# Side-chain swaps in a nanobody against ribonuclease VapC

The target is the bacterial ribonuclease VapC.

Target sequence: MRAVDTNVLVRLLTHDDEAQTRIAKRIIAAGETFVLSTVLLETEWVLRGAYRFAQPDVNSALRALGGLRGVTFEAPDVIAQALDWHQEGMDFADAIHLASAGRCDAFVTFDRKFAKRAKTLAATPIKVL

Starting nanobody, numbered sequentially along the chain: QVQLVESGGGLVQAGGSLRLSCAASGFTGGPLVVYWYRQAPGKEREWVAAIMGSGGTIRYADSVKGRFTISRDNAKNTVYLQMNSLKPEDTAVYYCNVLASGVGERADFYWGQGTQVTVSA

This is the structural model for those sequences.
Amino acid sequence: MRAVDTNVLVRLLTHDDEAQTRIAKRIIAAGETFVLSTVLLETEWVLRGAYRFAQPDVNSALRALGGLRGVTFEAPDVIAQALDWHQEGMDFADAIHLASAGRCDAFVTFDRKFAKRAKTLAATPIKVL
Amino acid sequence: QVQLVESGGGLVQAGGSLRLSCAASGFTGGPLVVYWYRQAPGKEREWVAAIMGSGGTIRYADSVKGRFTISRDNAKNTVYLQMNSLKPEDTAVYYCNVLASGVGERADFYWGQGTQVTVSA
């Protein structure tokens, strides 16, 4: 099983370098591809910031990566939950953090806007400081 | 069962226009990303344009910016490439490539068979 970095995923999705895109497609087609949660987080940031993807388009792209034949996410249940909350408007980093905290007694934050949204979406108790 | 059909190619004189279509069928849900590629005789296949999701994100190669416009009709599961101000160097076979899932299958990249565009001087 092989881990891939963010640029492999970015080339696969954007196709803006044809030689690297062909290589990325070949790597994925060979199967046994492992995608780290930190790489997914960086990929979201790159697509949004550098490539100006709209939030629904980033959401769809990340779901497509998880659905690819031969691709395995490090934490598939966490990412699926994070993508559901991201679809509802939550920042992806916030969504991953909250989804990863499912076994915790509470999620503690200074961010009142995040807390208000998180309380309507997640079962994890939210404690605003 | 998964099918991509390009159409709209033909012979046109320089400065003319064509509209290409890529019709998708047999997928679960709509295509997540649709790309247009072209391949001129004796050259490598090159990326031309992309449209993401429901049409919120659109990208073009520098060689076609300002002349080509990509769009989609979600009701028809069809993506269009409007090509204006055509030049002889735009002569190529044009392909659509999509990232999507077939019924009961994981996602994959699918290619159409291509449509020929010929621009005469």

All structures here are computed, and the effect of each swap is judged from those models rather than measured.

## Trial 1: Y35N

Y35N, in CDR1, gives a poorer predicted binder than the starting design. The nanobody's Tyr35 lies against the target's Leu13 and His15 and hydrogen-bonds to the Leu13 backbone. With asparagine, the model finds no reliable way to seat the nanobody. The short amide probably cannot replace the ring's surface or its hydroxyl's reach, so the starting design remains the current lead.

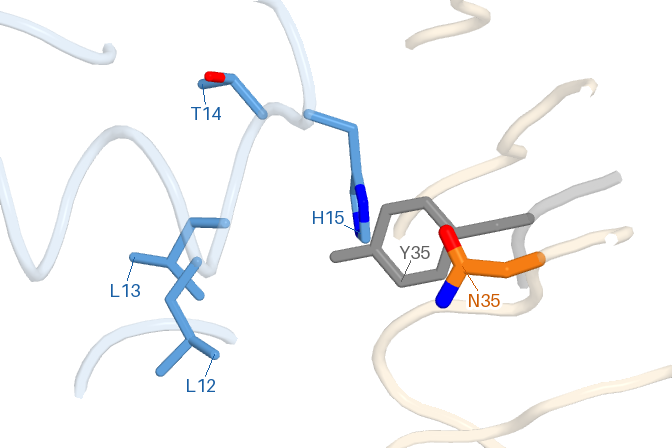
Y35N beside target residues Leu12 to His15, with the old side chain gray, the new one orange and the target's residues blue. The close-ups each come from a single predicted structure, whose polar contacts are dashed; a bond that most other predictions lack is treated as absent in the text.

## Trial 2: D108R

With D108R, in CDR3, the design is expected to be a weaker binder. The nanobody's Asp108 forms a salt bridge with the target's Arg69, whereas the variant has no dependable placement. Reversing the charge plausibly turns attraction into repulsion, and Asp108 stays.

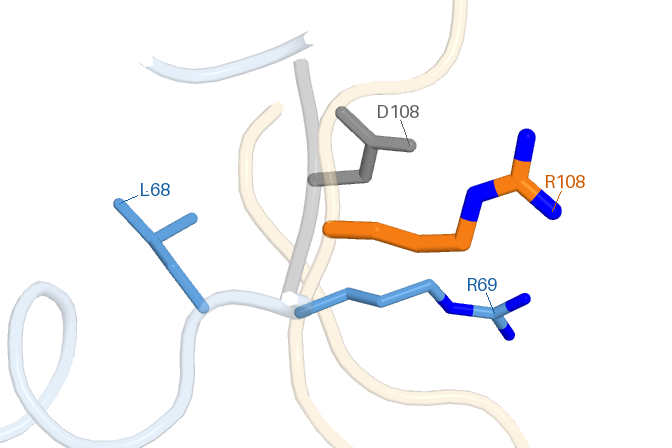
D108R with the target's Leu68 and Arg69.

## Trial 3: T57V

The CDR2 swap T57V makes a poorer predicted binder. The nanobody's Thr57 rests on the target's Phe53 and Asp57 and hydrogen-bonds to Asp57 and the Ala54 backbone. The variant's binding position is uncertain. Valine has nearly the same shape but no hydroxyl, which suggests that this site needs the polar group. Threonine is retained.

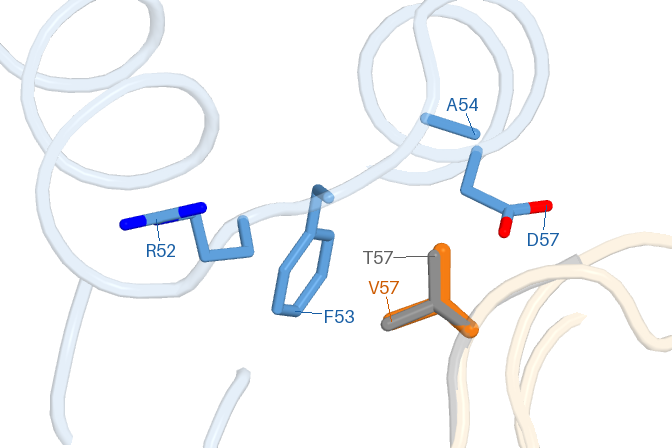
T57V, laid onto the earlier design's pose, with the target's Arg52, Phe53, Ala54 and Asp57.

## Trial 4: M52F

M52F, also in CDR2, yields a far better predicted binder. The nanobody's Met52 sits against the target's Phe53 and Asp57; phenylalanine keeps those contacts and also reaches Thr14. A broad, rigid ring likely fits this surface better than a flexible chain. This design becomes the current lead.

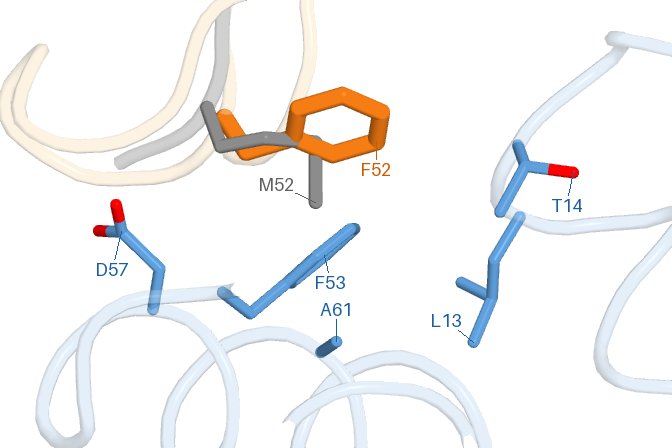
M52F among the target's Leu13, Thr14, Phe53, Asp57 and Ala61.

## Trial 5: S101R

S101R, in CDR3, is expected to be a weaker binder than the current lead. Neither serine nor arginine makes lasting contact with the target, so the contacts leave the result unexplained. The swap is dropped.

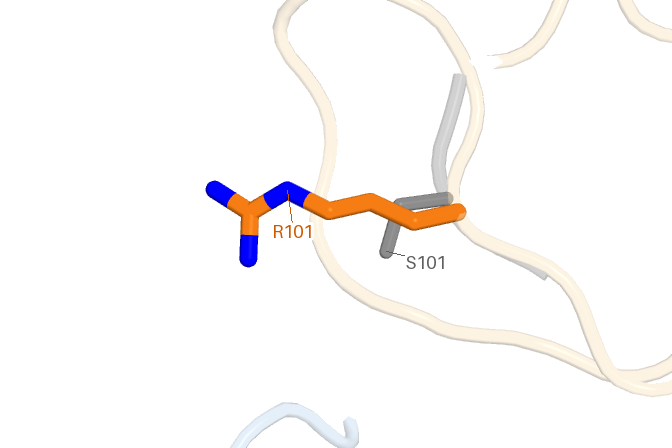
S101R, with no target residue near enough to be drawn.

## Trial 6: F52L

F52L produces a much poorer predicted binder. The nanobody's Phe52 spans the target's Thr14, Phe53 and Asp57, but with leucine the complex cannot be modelled with confidence. Leucine is also hydrophobic, so the ring's size and flatness seem to matter too. Phe52 stays.

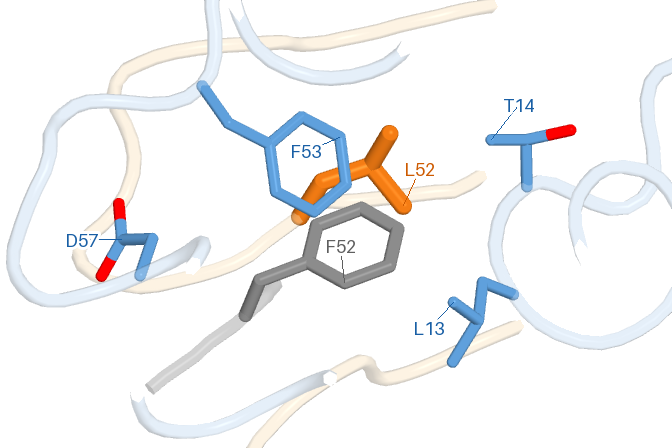
F52L with the target's Leu13, Thr14, Phe53 and Asp57.

## Trial 7: F52H

After F52H, the nanobody is expected to be a much weaker binder. In place of Phe52's fit against the target's Thr14, Phe53 and Asp57, the model offers no trustworthy arrangement. Histidine is aromatic but smaller and more polar, which apparently suits this patch badly. The current lead is unchanged.

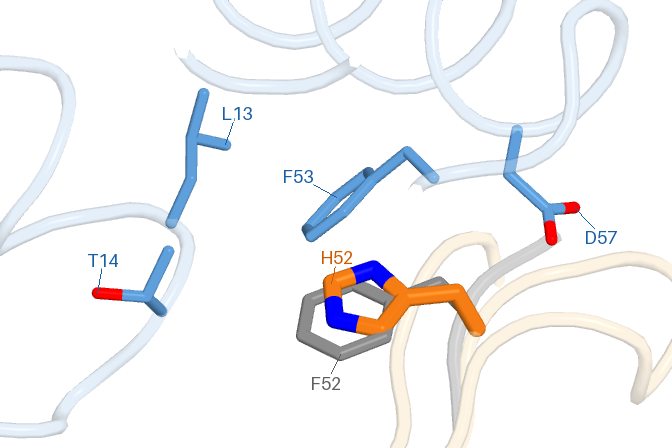
F52H with the target's Leu13, Thr14, Phe53 and Asp57.

## Trial 8: G56R

G56R, in CDR2, gives a better predicted binder. The nanobody's Gly56 only grazes the target's Asp57, while arginine lies along the target's Ala54 and Pro56. Asp57 also gains hydrogen bonds from the nanobody's Ser54 and the backbone of Gly53.

The arginine forms no salt bridge, so the benefit may come from its long stem covering nonpolar surface and settling the loop. The current lead now carries M52F/G56R.

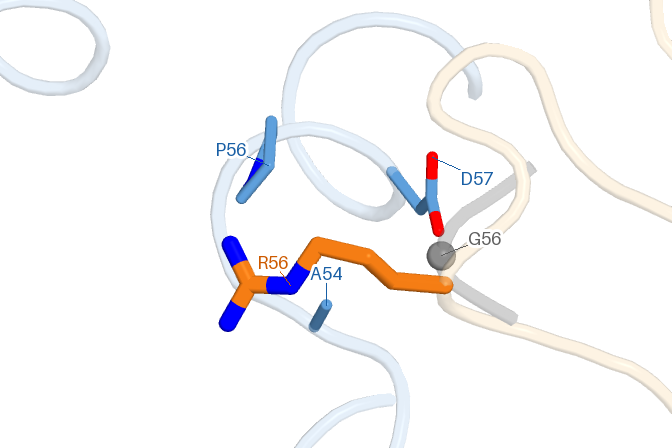
G56R with the target's Ala54, Pro56 and Asp57.

## Trial 9: G55H

A far poorer predicted binder results from G55H. The nanobody's Gly55 brushes the target's Asp57; histidine finds no stable contact, and the Gly53 backbone loses its hydrogen bond to Asp57. Glycine allows backbone angles that are difficult for other residues, and this CDR2 turn may need them. Gly55 is kept.

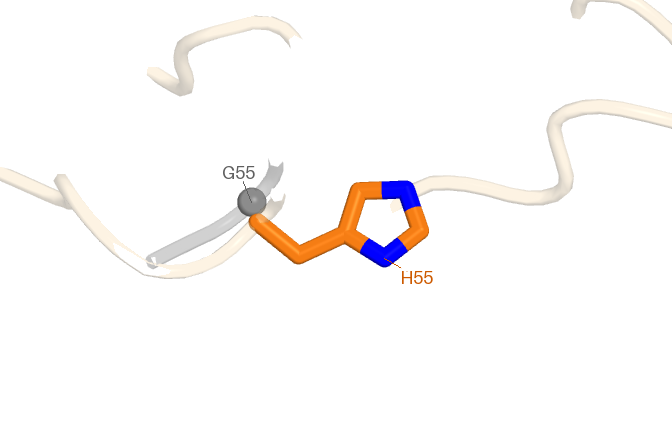
G55H, with no target residue within drawing range.

## Trial 10: S54N

The S54N variant is expected to be a much weaker binder. The nanobody's Ser54 touches the target's Pro56 and hydrogen-bonds to Asp57 through both backbone and side chain. Asparagine only skims Asp57, and the Gly53 bond to it disappears, although the nanobody's Leu32 picks up contact with the target's Ala64.

Polarity alone seems insufficient: the larger amide may not fit where the hydroxyl does. Ser54 remains.

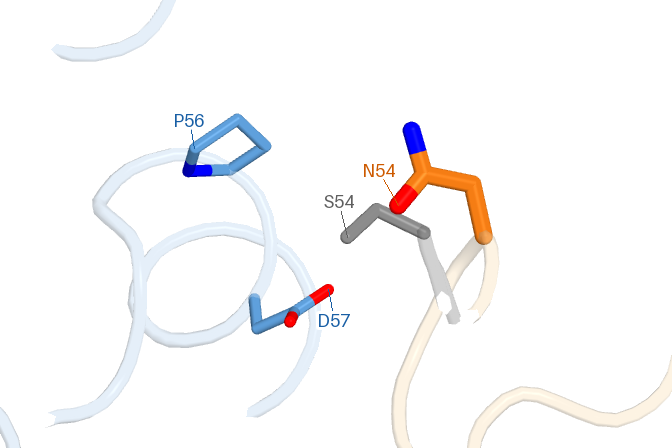
S54N beside the target's Pro56 and Asp57.

## Trial 11: A107L

A107L, in CDR3, is a poorer predicted binder. The nanobody's Ala107 rests on the target's Leu68 and forms backbone-to-backbone hydrogen bonds with Gly67 and Arg69. Leucine trades these for packing against Ala64 and Gly67.

Elsewhere, the nanobody's Leu99 loses the target's Ala64, Arg106 its bond to the Val71 backbone, and Gly53 its bond to Asp57. The extra bulk probably pushes apart closely paired backbones, so alanine stays.

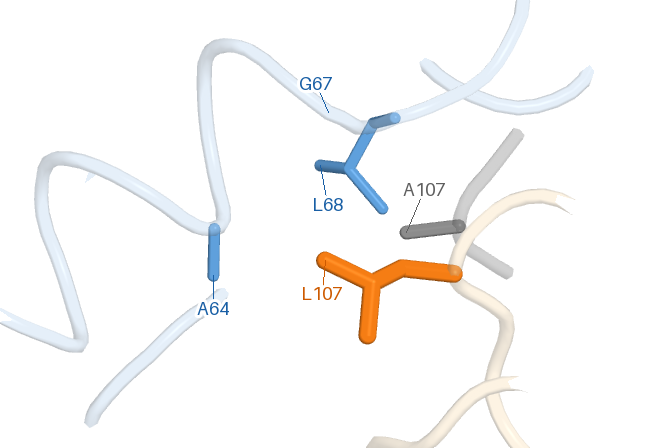
A107L with the target's Ala64, Gly67 and Leu68.

## Trial 12: L32V

With L32V, in CDR1, the design is expected to be a stronger binder. In the current lead, Leu32 has no consistent target contact, whereas valine settles against the target's Ser60 and Ala64. The compact side chain may fit this helix face more neatly.

The improvement comes despite losses in CDR3: Arg106 gives up the target's Leu68 packing and Val71 bond, and Ala107 its bond to Arg69. Val32 joins the current lead.

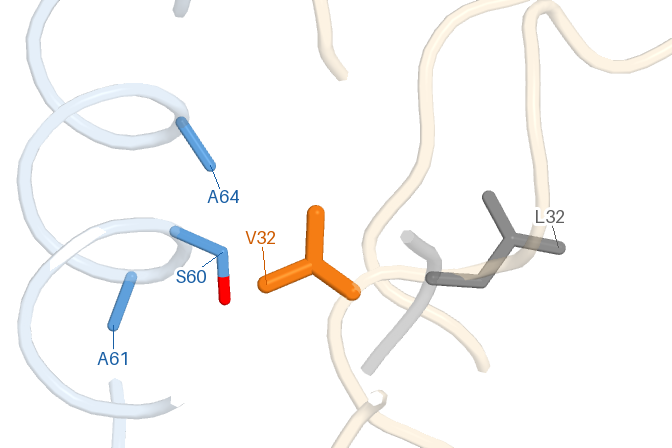
L32V with the target's Ser60, Ala61 and Ala64.

## Trial 13: G53L

G53L, in CDR2, makes a better predicted binder. Glycine and leucine both form a backbone hydrogen bond to the target's Asp57, and no new contact accounts for the gain. Leucine might restrict the loop to a useful shape, but that is conjecture. The swap is carried forward.

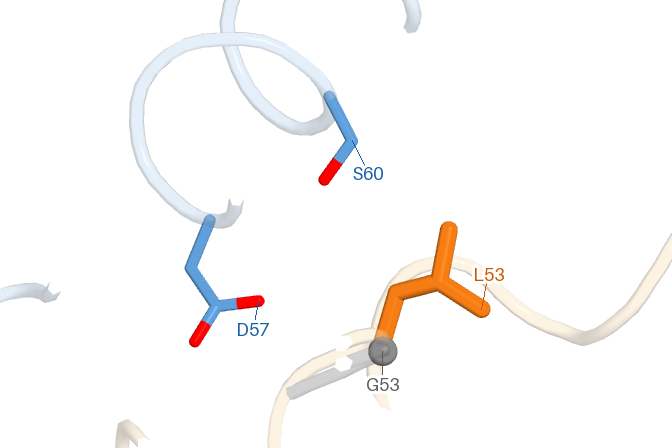
G53L with the target's Asp57 and Ser60.

## Trial 14: F52T

F52T is expected to be a far weaker binder. Like phenylalanine, threonine touches the target's Phe53 and Asp57, and it adds a hydrogen bond to Asp57.

Its neighbours rearrange, however. The nanobody's Thr57 loses its bond to the target's Ala54 and its backbone bond to Asp57, gaining one to the target's Arg52 backbone. Val32 shifts from the target's Ala64 to Ala61, and Arg59 bonds to the target's Thr14 backbone. New hydrogen bonds apparently cannot replace a large nonpolar ring, and Phe52 is retained.

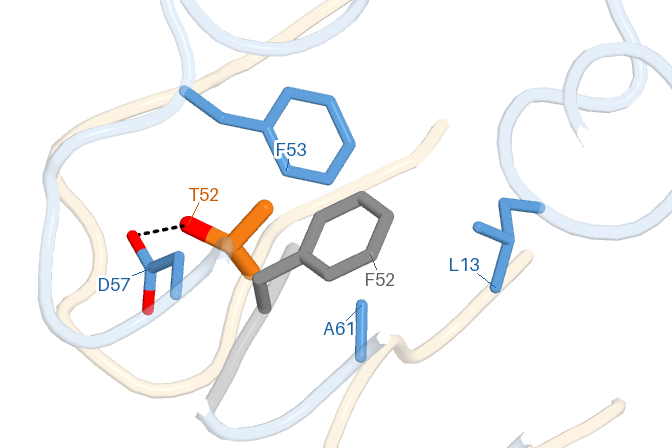
F52T with the target's Leu13, Phe53, Asp57 and Ala61.

## Trial 15: S54L

S54L gives a poorer predicted binder. Leucine preserves serine's contact with the target's Pro56 and its backbone bond to Asp57, and adds Ser60, but cannot make the side-chain hydrogen bond.

The nanobody's Gly55 and Arg56 gain backbone bonds to Asp57 as Leu53 loses its own; Arg56 leaves the target's Ala54, and Val32 leaves Ala64. Together with S54N, this suggests a need for a small hydroxyl-bearing residue. Ser54 stays.

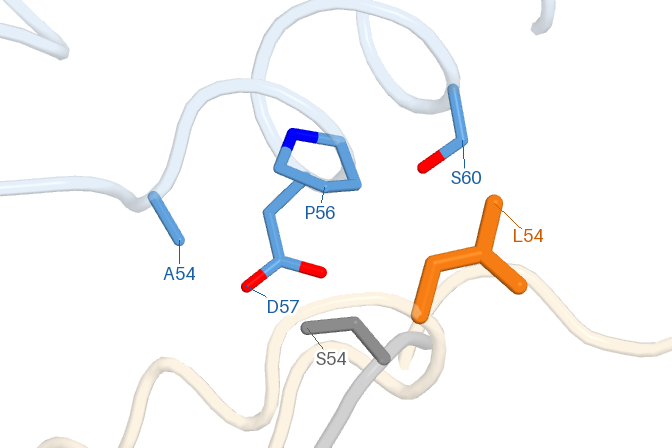
S54L with the target's Ala54, Pro56, Asp57 and Ser60.

## The final design

The best design carries L32V/M52F/G53L/G56R. It is a far better predicted binder than the starting nanobody, and its interface is modelled with confidence.

Final sequence: QVQLVESGGGLVQAGGSLRLSCAASGFTGGPVVVYWYRQAPGKEREWVAAIFLSGRTIRYADSVKGRFTISRDNAKNTVYLQMNSLKPEDTAVYYCNVLASGVGERADFYWGQGTQVTVSA

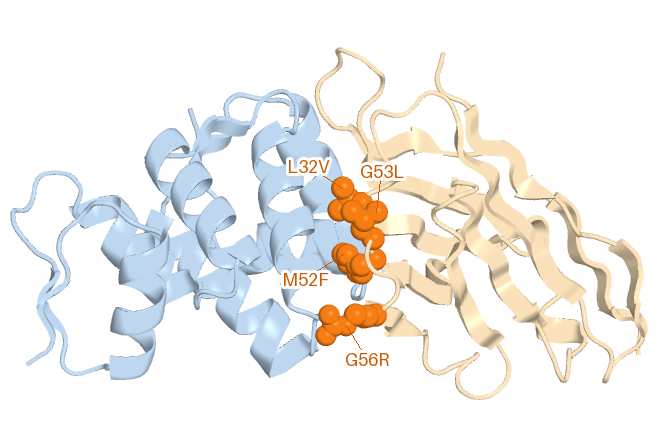
The final complex, with the target pale blue, the nanobody pale orange and the side chains that differ from the start as orange spheres.

## What VapC wants from a binder

Around the target's Phe53 and Asp57, the predictions favor a large nonpolar ring at nanobody position 52, with hydroxyls at Ser54 and Thr57 bonding to Asp57. They also favor Leu53, glycine at 55, and a long Arg56 lying on the target's Ala54.

Elsewhere, they favor compact Val32 against the target's Ser60 and Ala64, Tyr35 against Leu13 and His15, and small Ala107 beside Gly67 and Leu68. The nanobody's Tyr37, Trp47, Arg59, Asn97, Leu99, Glu105, Arg106 and Phe109 also contact the target, but are untested.

The predictions disfavor smaller or more polar residues at nanobody positions 35 and 52, replacing the hydroxyls at 54 and 57, and bulk at 55 or 107. Arginine fares poorly at 101, and at 108, where it would put positive charge near the target's Arg69.